User: The target is copper resistance protein C from Pseudomonadota.

Target sequence: MAILALAVSINASAHAILTDSTPKPNGSVPAGHLALMLKYNSKIDQARSRLILIAPDKSETPLAITANTGKPNELDSAADLKPGAYTIRWQALALDGHITRGDLPFTVTAAP

Starting nanobody, numbered sequentially along the chain: EVQLVESGGGLVQAGGSLRLSCVASGITIGNRVMAWYRQPPGNERDWVATIKGSSTRYADSVKGRFTVSRDNAKNTLYLQMNSLEPEDTATYYCWDQKDNIWGQGTLVTVSS

In silico complex, binder last:
Amino acid sequence: MAILALAVSINASAHAILTDSTPKPNGSVPAGHLALMLKYNSKIDQARSRLILIAPDKSETPLAITANTGKPNELDSAADLKPGAYTIRWQALALDGHITRGDLPFTVTAAP
Amino acid sequence: EVQLVESGGGLVQAGGSLRLSCVASGITIGNRVMAWYRQPPGNERDWVATIKGSSTRYADSVKGRFTVSRDNAKNTLYLQMNSLEPEDTATYYCWDQKDNIWGQGTLVTVSS
């Protein structure tokens, strides 16, 4: 009986995929101090990943990432935001060295 | 049904103190980003304070005078307001960032 060992490693697709976020994609949040969270399907290098905030006037500002060793699949940040349309351009470095990029658009509204 | 219910507002003299409560039902606030906002008469609703885990942030106008905290066993968010000024007169609202839920507000009036 020949056993065909599966030689293909499951880790061939190690790209970080965004699975949850605050704000939600295309979501709406009130102006003020906003906690930002991007959650991925795999562990990420929080120190080497990047978040860039794109403001309504198209200016770009790096967001500081808060280290969170208890949640190694998350990028945590925060920002003080006025009303307008924003995008977080994210770059996640998976622990195996793969880099994944994406955009997280959201709207900041005046608080009701 | 998810609800946030604020209480503890009232009339207080300048220099006084007041503690507001926000009791949550239908959600558990202990792992959520929660915030206080206020709406002065005839003005827009402005951000006051945010709590995420053990981390807190404050608007410049209230730093050193206000403290946000929570009691997870009572599922309650607090705002301790000290050294109150007439400019602190507003309706105060609590907010749950995850589900974008607001309370109905509690009025604080600070007389000179």
């Amino acid at each position: 009986m020949a056993i065909l060992a599966l030689a293909v490693s499951i880790n061939a697709s190690a790209h970080a995929i965004l699975t949850d976020s605050t704000p939600k994609p295309n979501g709406s949040v009130p102006a003020g101090h906003l906690a930002l969270m991007l959650k991925y399907n795999s562990k990420i290098d929080q120190a080497r990943s990047r978040l860039i905030l794109i403001a309504p006037d198209k200016s770009e500002t790096p967001l500081a990432i808060t280290a969170n060793t208890g949640k190694p699949n998350e990028l945590d940040s925060a920002a003080d935001l006025k009303p307008g349309a924003y995008t977080i351009r994210w770059q996640a470095l998976a622990l195996d060295g793969h880099i994944t990029r994406g955009d997280l658009p959201f709207t900041v509204t005046a608080a009701p | 049904e998810v609800q946030l219910v604020e209480s503890g507002g009232g009339l207080v003299q300048a220099g006084g103190s007041l503690r507001l409560s926000c009791v949550a039902s239908g959600i558990t606030i202990g792992n959520r980003v929660m915030a206080w906002y206020r709406q002065p008469p005839g003005n827009e609703r402005d951000w006051v304070a945010t709590i995420k885990g053990s981390s807190t942030r404050y608007a410049d106008s209230v730093k050193g005078r206000f403290t946000v905290s929570r009691d997870n066993a009572k599922n309650t968010l607090y705002l301790q307001m000290n050294s109150l000024e007439p400019e602190d007169t507003a309706t105060y609202y609590c907010w749950d960032q995850k589900d974008n839920i607001w309370g109905q507000g509690t009025l604080v009036t600070v007389s000179s």

All structures and binding effects here are computed predictions, not experimental findings.

The first mutant is Q97F. The binder's Gln97, in CDR3, touches the target's Thr22 and Ala35 and hydrogen-bonds to the Ala35 backbone. In which direction does Q97F push binding?

Advisor: Sharply downward, in the prediction. No reliable bound structure emerges. A phenyl ring cannot replace the amide's hydrogen bond, which may explain the loss.

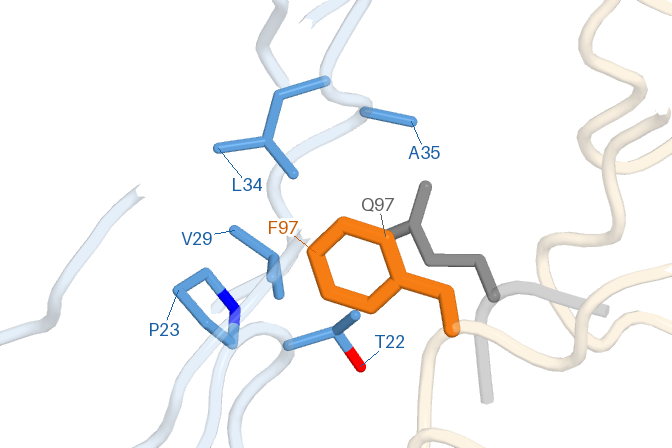
Q97F near target Thr22, Leu34 and Ala35, with the old side chain gray, the new one orange and target residues blue. These views use one predicted model apiece and draw its polar contacts as dashes; only those that persist from model to model count as bonds in the text.

User: With the small, polar Q97S at that same spot, does binding go down?

Advisor: Yes, predicted binding falls steeply, and the placement is again uncertain. Serine can hydrogen-bond but is probably too short to reach the target's backbone.

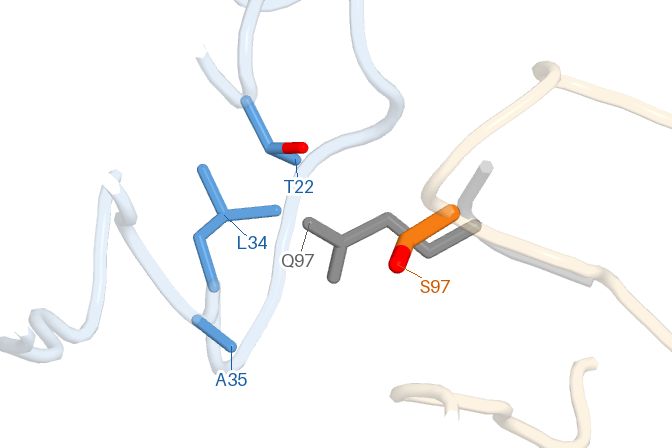
Q97S with target Thr22, Leu34 and Ala35.

User: The binder's Val33, in CDR1, touches only the target's Ala35. Does V33W reduce binding?

Advisor: No, it increases predicted binding and becomes the running best. Trp33 lies against target His33, Leu34, Ala35 and Ala78 and hydrogen-bonds to the His33 backbone. The binder's Arg57 also gains a salt bridge with target Asp80, and its Glu44 meets target Ala110. The gain may come from both the ring's coverage and these changes elsewhere.

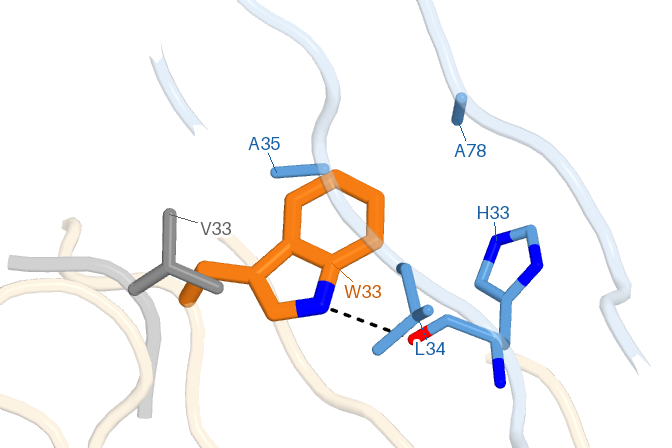
V33W with target His33, Leu34, Ala35 and Ala78.

User: The binder's Thr50, in CDR2, rests on target His33, and its Trp95, in CDR3, on target Pro30 and Leu34. Could T50A with W95N give a tighter hold?

Advisor: No, the expected hold is much looser, with no dependable model of the complex. Removing a large ring from a hydrophobic patch is plausibly costly, but neither substitution can be blamed separately.

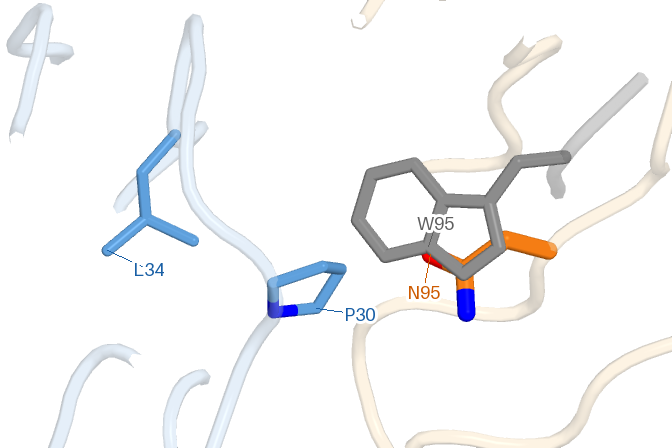
W95N with target Pro30 and Leu34.

User: W33I replaces the binder's ring that spans target His33 to Ala35 and Ala78. Is this mutant better, worse or a tie?

Advisor: Far worse, as modelled. Isoleucine lacks the indole's breadth and hydrogen-bond donor, but no trustworthy pose is available to confirm that as the cause.

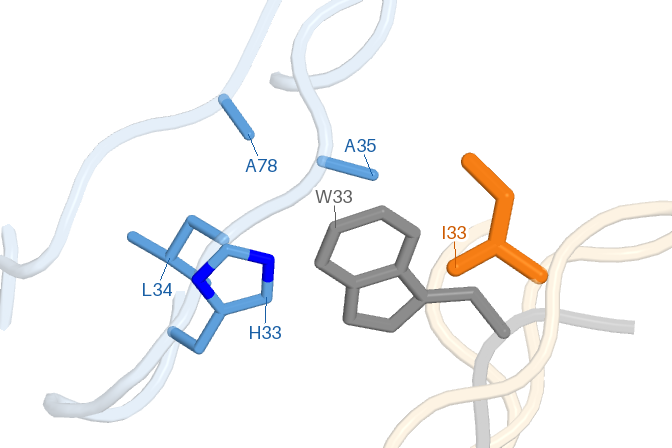
W33I with target His33, Leu34, Ala35 and Ala78.

User: W33R with Q97Y changes that same ring and the binder's glutamine bonded to the target's Ala35 backbone. Does this mutant outperform the running best?

Advisor: No, it is predicted to underperform badly, with no settled binding position. Both residues that hydrogen-bond to this stretch of target backbone change together, so their shares are unknown.

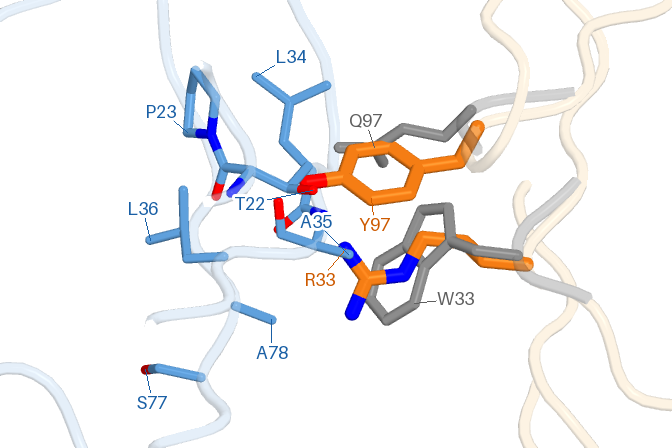
W33R and Q97Y laid onto the earlier design's pose, near target Thr22, Leu34, Ala35 and Ala78.

User: Which way does T50I, at the binder's threonine against target His33, push binding?

Advisor: Far downward, by the computation, and the complex is poorly defined. Isoleucine keeps threonine's branching but adds bulk and drops the hydroxyl, so the site may need a small polar group.

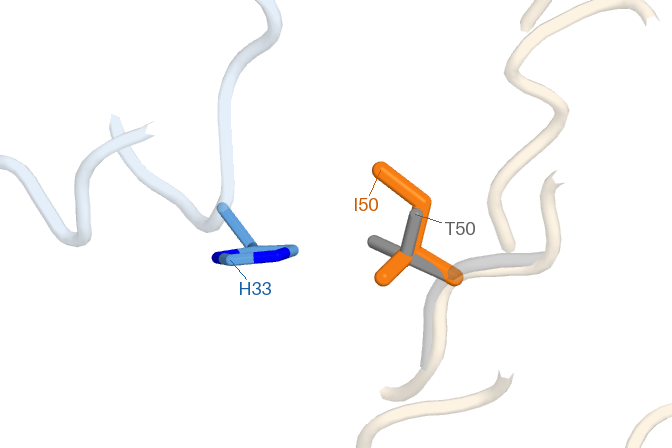
T50I laid onto the earlier design's pose, beside target His33.

User: The binder's Arg57, in CDR2, packs against and hydrogen-bonds to target His33, and forms a salt bridge with target Asp80. After R57Q, does binding drop?

Advisor: Yes, predicted binding drops. Gln57 still touches His33, but the hydrogen bond and salt bridge are gone. A neutral amide is probably a poor substitute for a positive charge facing aspartate.

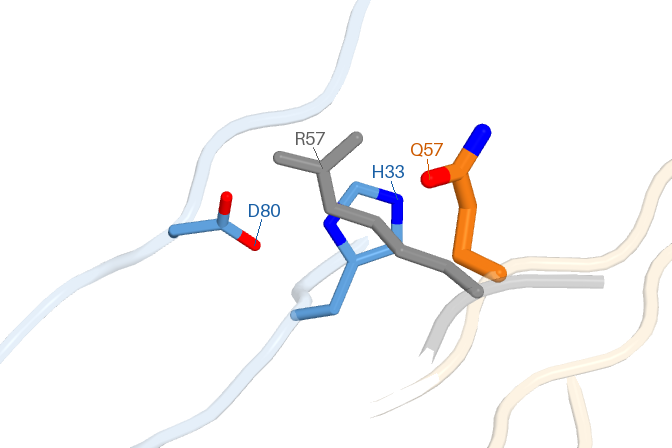
R57Q with target His33 and Asp80.

User: W33Y puts a different aromatic in place of the binder's tryptophan over target His33, Leu34, Ala35 and Ala78. Does it reduce binding?

Advisor: Yes, it reduces modelled binding. Tyr33 keeps only the Ala35 contact, without the backbone hydrogen bond, and the binder's Glu44 leaves target Ala110. Aromatic character alone seems insufficient here.

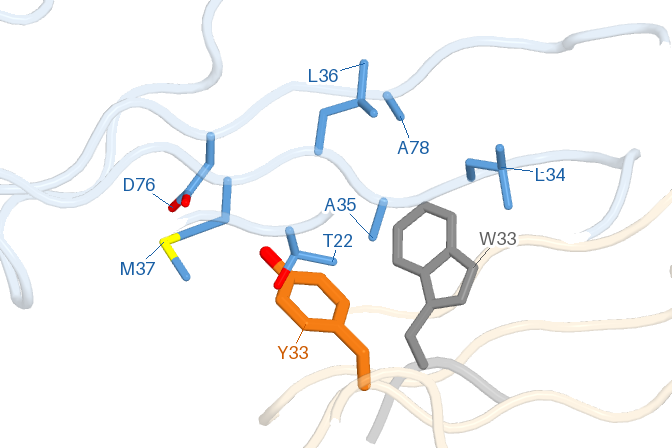
W33Y with target Leu34, Ala35 and Ala78 among its surroundings.

User: The binder's Gln97 still touches target Ala35 and bonds to its backbone. Could Q97R tighten the hold?

Advisor: No, the predicted hold is much looser, and no convincing pose is found. Arginine can donate hydrogen bonds but is longer and charged. With phenylalanine and serine also faring poorly, the site appears to need glutamine's particular reach and neutral amide.

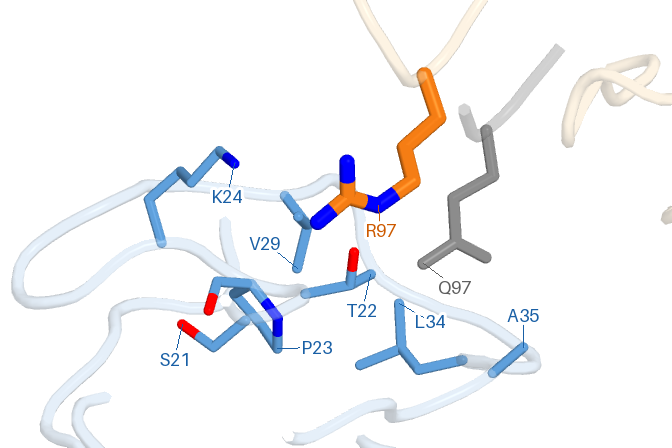
Q97R near target Thr22, Lys24, Leu34 and Ala35.

User: T50Y with R57K changes two binder residues on target His33, including the partner of target Asp80. Better, worse or tie?

Advisor: Far worse, in the prediction. Tyr50 touches His33 and Ala35, and Lys57 keeps the salt bridge and His33 packing but not the hydrogen bond. The binder's Trp33 loses its bond and packing with target His33, and its Glu44 leaves target Ala110. Tyrosine may be crowding the tryptophan, though the pair does not isolate that.

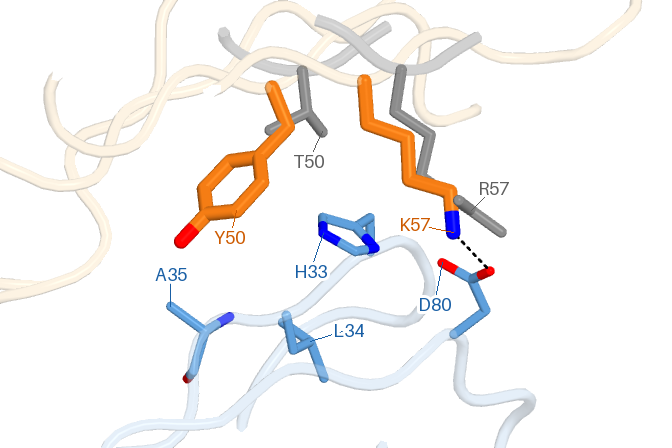
T50Y and R57K with target His33, Leu34, Ala35 and Asp80.

User: R57L makes the binder's arginine at target His33 and Asp80 hydrophobic. Is it fair to say this beats the running best?

Advisor: No, it is expected to fall far short. Leu57 touches His33 but makes neither polar interaction. The binder's Trp33 also loses its backbone bond, and its Glu44 contact goes. As with glutamine, packing apparently cannot replace the charge.

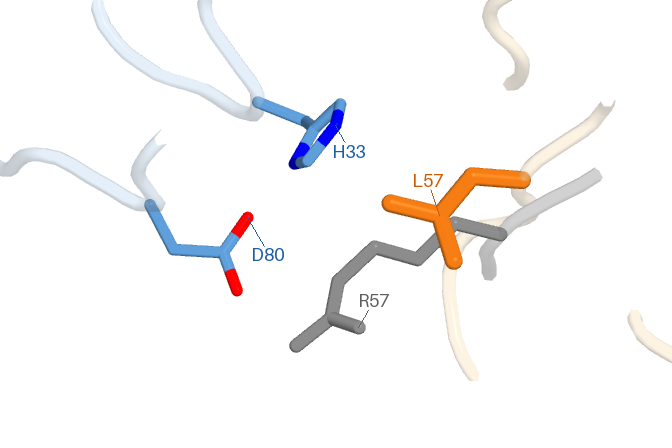
R57L with target His33 and Asp80.

User: T50D places an acid where the binder's threonine meets target His33. In which direction does binding move?

Advisor: Steeply downward, as computed, with no credible bound arrangement. Polarity alone is evidently not enough. Burying a carboxylate may be costly, and threonine's shape may matter too.

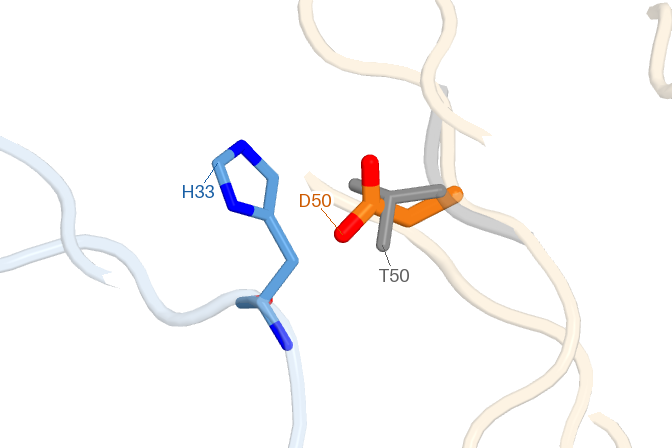
T50D laid onto the earlier design's pose, beside target His33.

User: K52I changes a binder CDR2 lysine with no consistent target contact, and comes with R57K at the arginine facing target His33 and Asp80. Does binding go down?

Advisor: No, predicted binding goes up, and both substitutions enter the running best. Ile52 packs against target Ala35, while Lys57 keeps the salt bridge and His33 packing. The binder's Thr50 gains a hydrogen bond to the target's His33 backbone, while its Trp33 loses its own and leaves target His33 and Leu34. An added hydrophobic contact with the charge preserved could explain the gain, but neither substitution earns the credit alone.

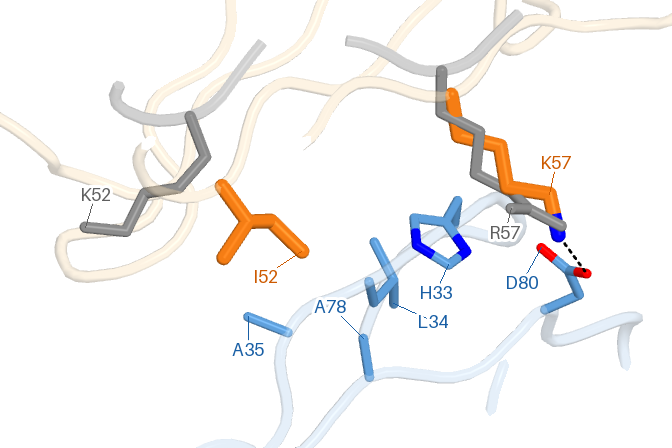
K52I and R57K with target His33, Leu34, Ala35, Ala78 and Asp80.

User: The binder's Ile52 now sits on target Ala35, and its Lys57 on target His33 and Asp80. Does I52L with K57N reduce binding?

Advisor: Yes, greatly, according to the prediction. Leu52 has no lasting contact, and Asn57 touches and hydrogen-bonds to His33 but loses the salt bridge. The binder's Arg45 gains a contact with target Pro112, which apparently cannot offset those losses.

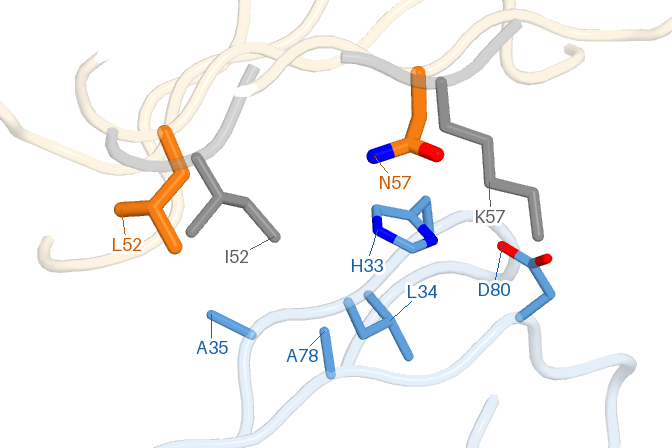
I52L and K57N with target His33, Leu34, Ala35, Ala78 and Asp80.

User: Could K57N alone, replacing the binder's lysine at target His33 and Asp80 while keeping Ile52, give a tighter hold?

Advisor: No, the modelled hold is much looser. Asn57 only packs against His33. The binder's Thr50 and Gln97 lose their backbone bonds, and its Trp95 leaves target Leu34 as its Trp33 returns there. The salt bridge may therefore help position the whole interface. This substitution suffices for a large loss, leaving the effect of I52L unclear.

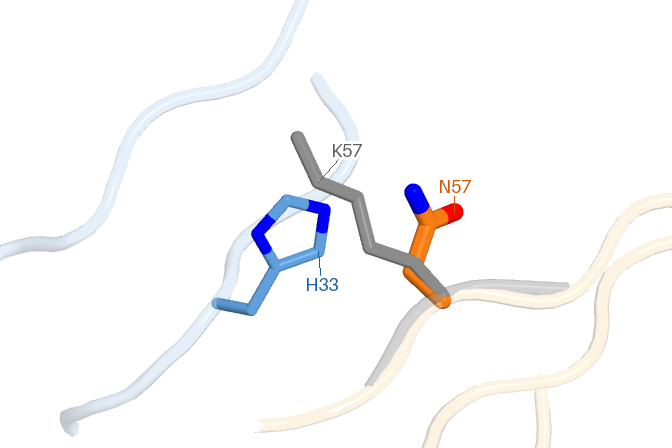
K57N beside target His33, with the old binder laid onto the new pose.

User: In the running best, the binder's Trp33 touches target Thr22, Ala35 and Met37. How would you tag W33S: better, worse or tie?

Advisor: Better, as predicted, so it becomes the running best. Ser33 only grazes Ala35, and the contacts do not explain the gain. Perhaps the ring, already shifted away from target His33, is dispensable once binder Thr50 makes the backbone bond and Ile52 covers Ala35. The poorer results for isoleucine and tyrosine at position 33 come from a binder without that arrangement.

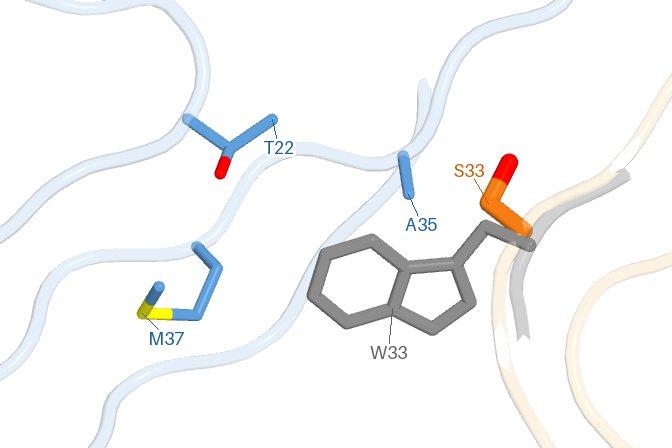
W33S with target Thr22, Ala35 and Met37.

User: Which design is best overall, and what does this target want from a binder?

Advisor: The best carries V33S, K52I and R57K relative to the start, and is predicted to bind far better, with a confidently modelled interface.

Final sequence: EVQLVESGGGLVQAGGSLRLSCVASGITIGNRSMAWYRQPPGNERDWVATIIGSSTKYADSVKGRFTVSRDNAKNTLYLQMNSLEPEDTATYYCWDQKDNIWGQGTLVTVSS

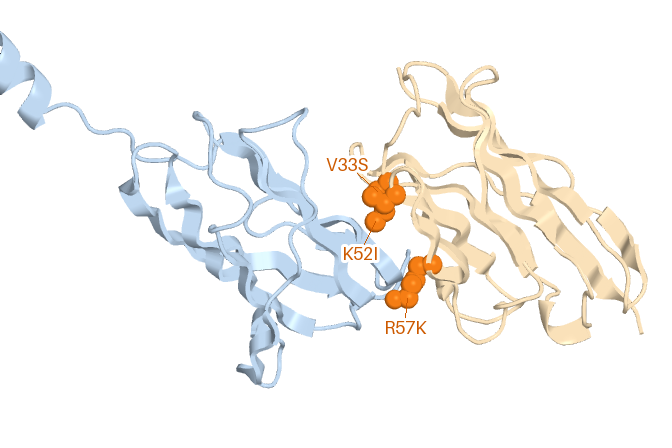
The final complex, with the target pale blue, the binder pale orange and side chains that differ from the start as orange spheres.

The predictions favor a binder that grips the target's strand from His33 to Ala35 through backbone hydrogen bonds, using threonine at binder position 50 and glutamine at 97. They also favor a positive side chain at 57, arginine or lysine, facing target Asp80. Isoleucine at 52 suits target Ala35, though its benefit is seen only together with R57K.

The binder's Trp95 covers target Pro30 and Leu34, and is changed only in a pair. Its framework residues Tyr37, Arg45, Trp47 and Trp102 cover target Pro30 to His33, Ala111 and Pro112, mostly with aromatic surfaces, but their individual importance is untested.

The choice at binder position 33 seems to depend on its neighbors: tryptophan is favored with the original CDR2, and serine once Ile52 and Lys57 are present. The predictions argue against a neutral residue at 57, a bulkier or acidic one at 50, and an aromatic, shorter or positively charged replacement for Gln97.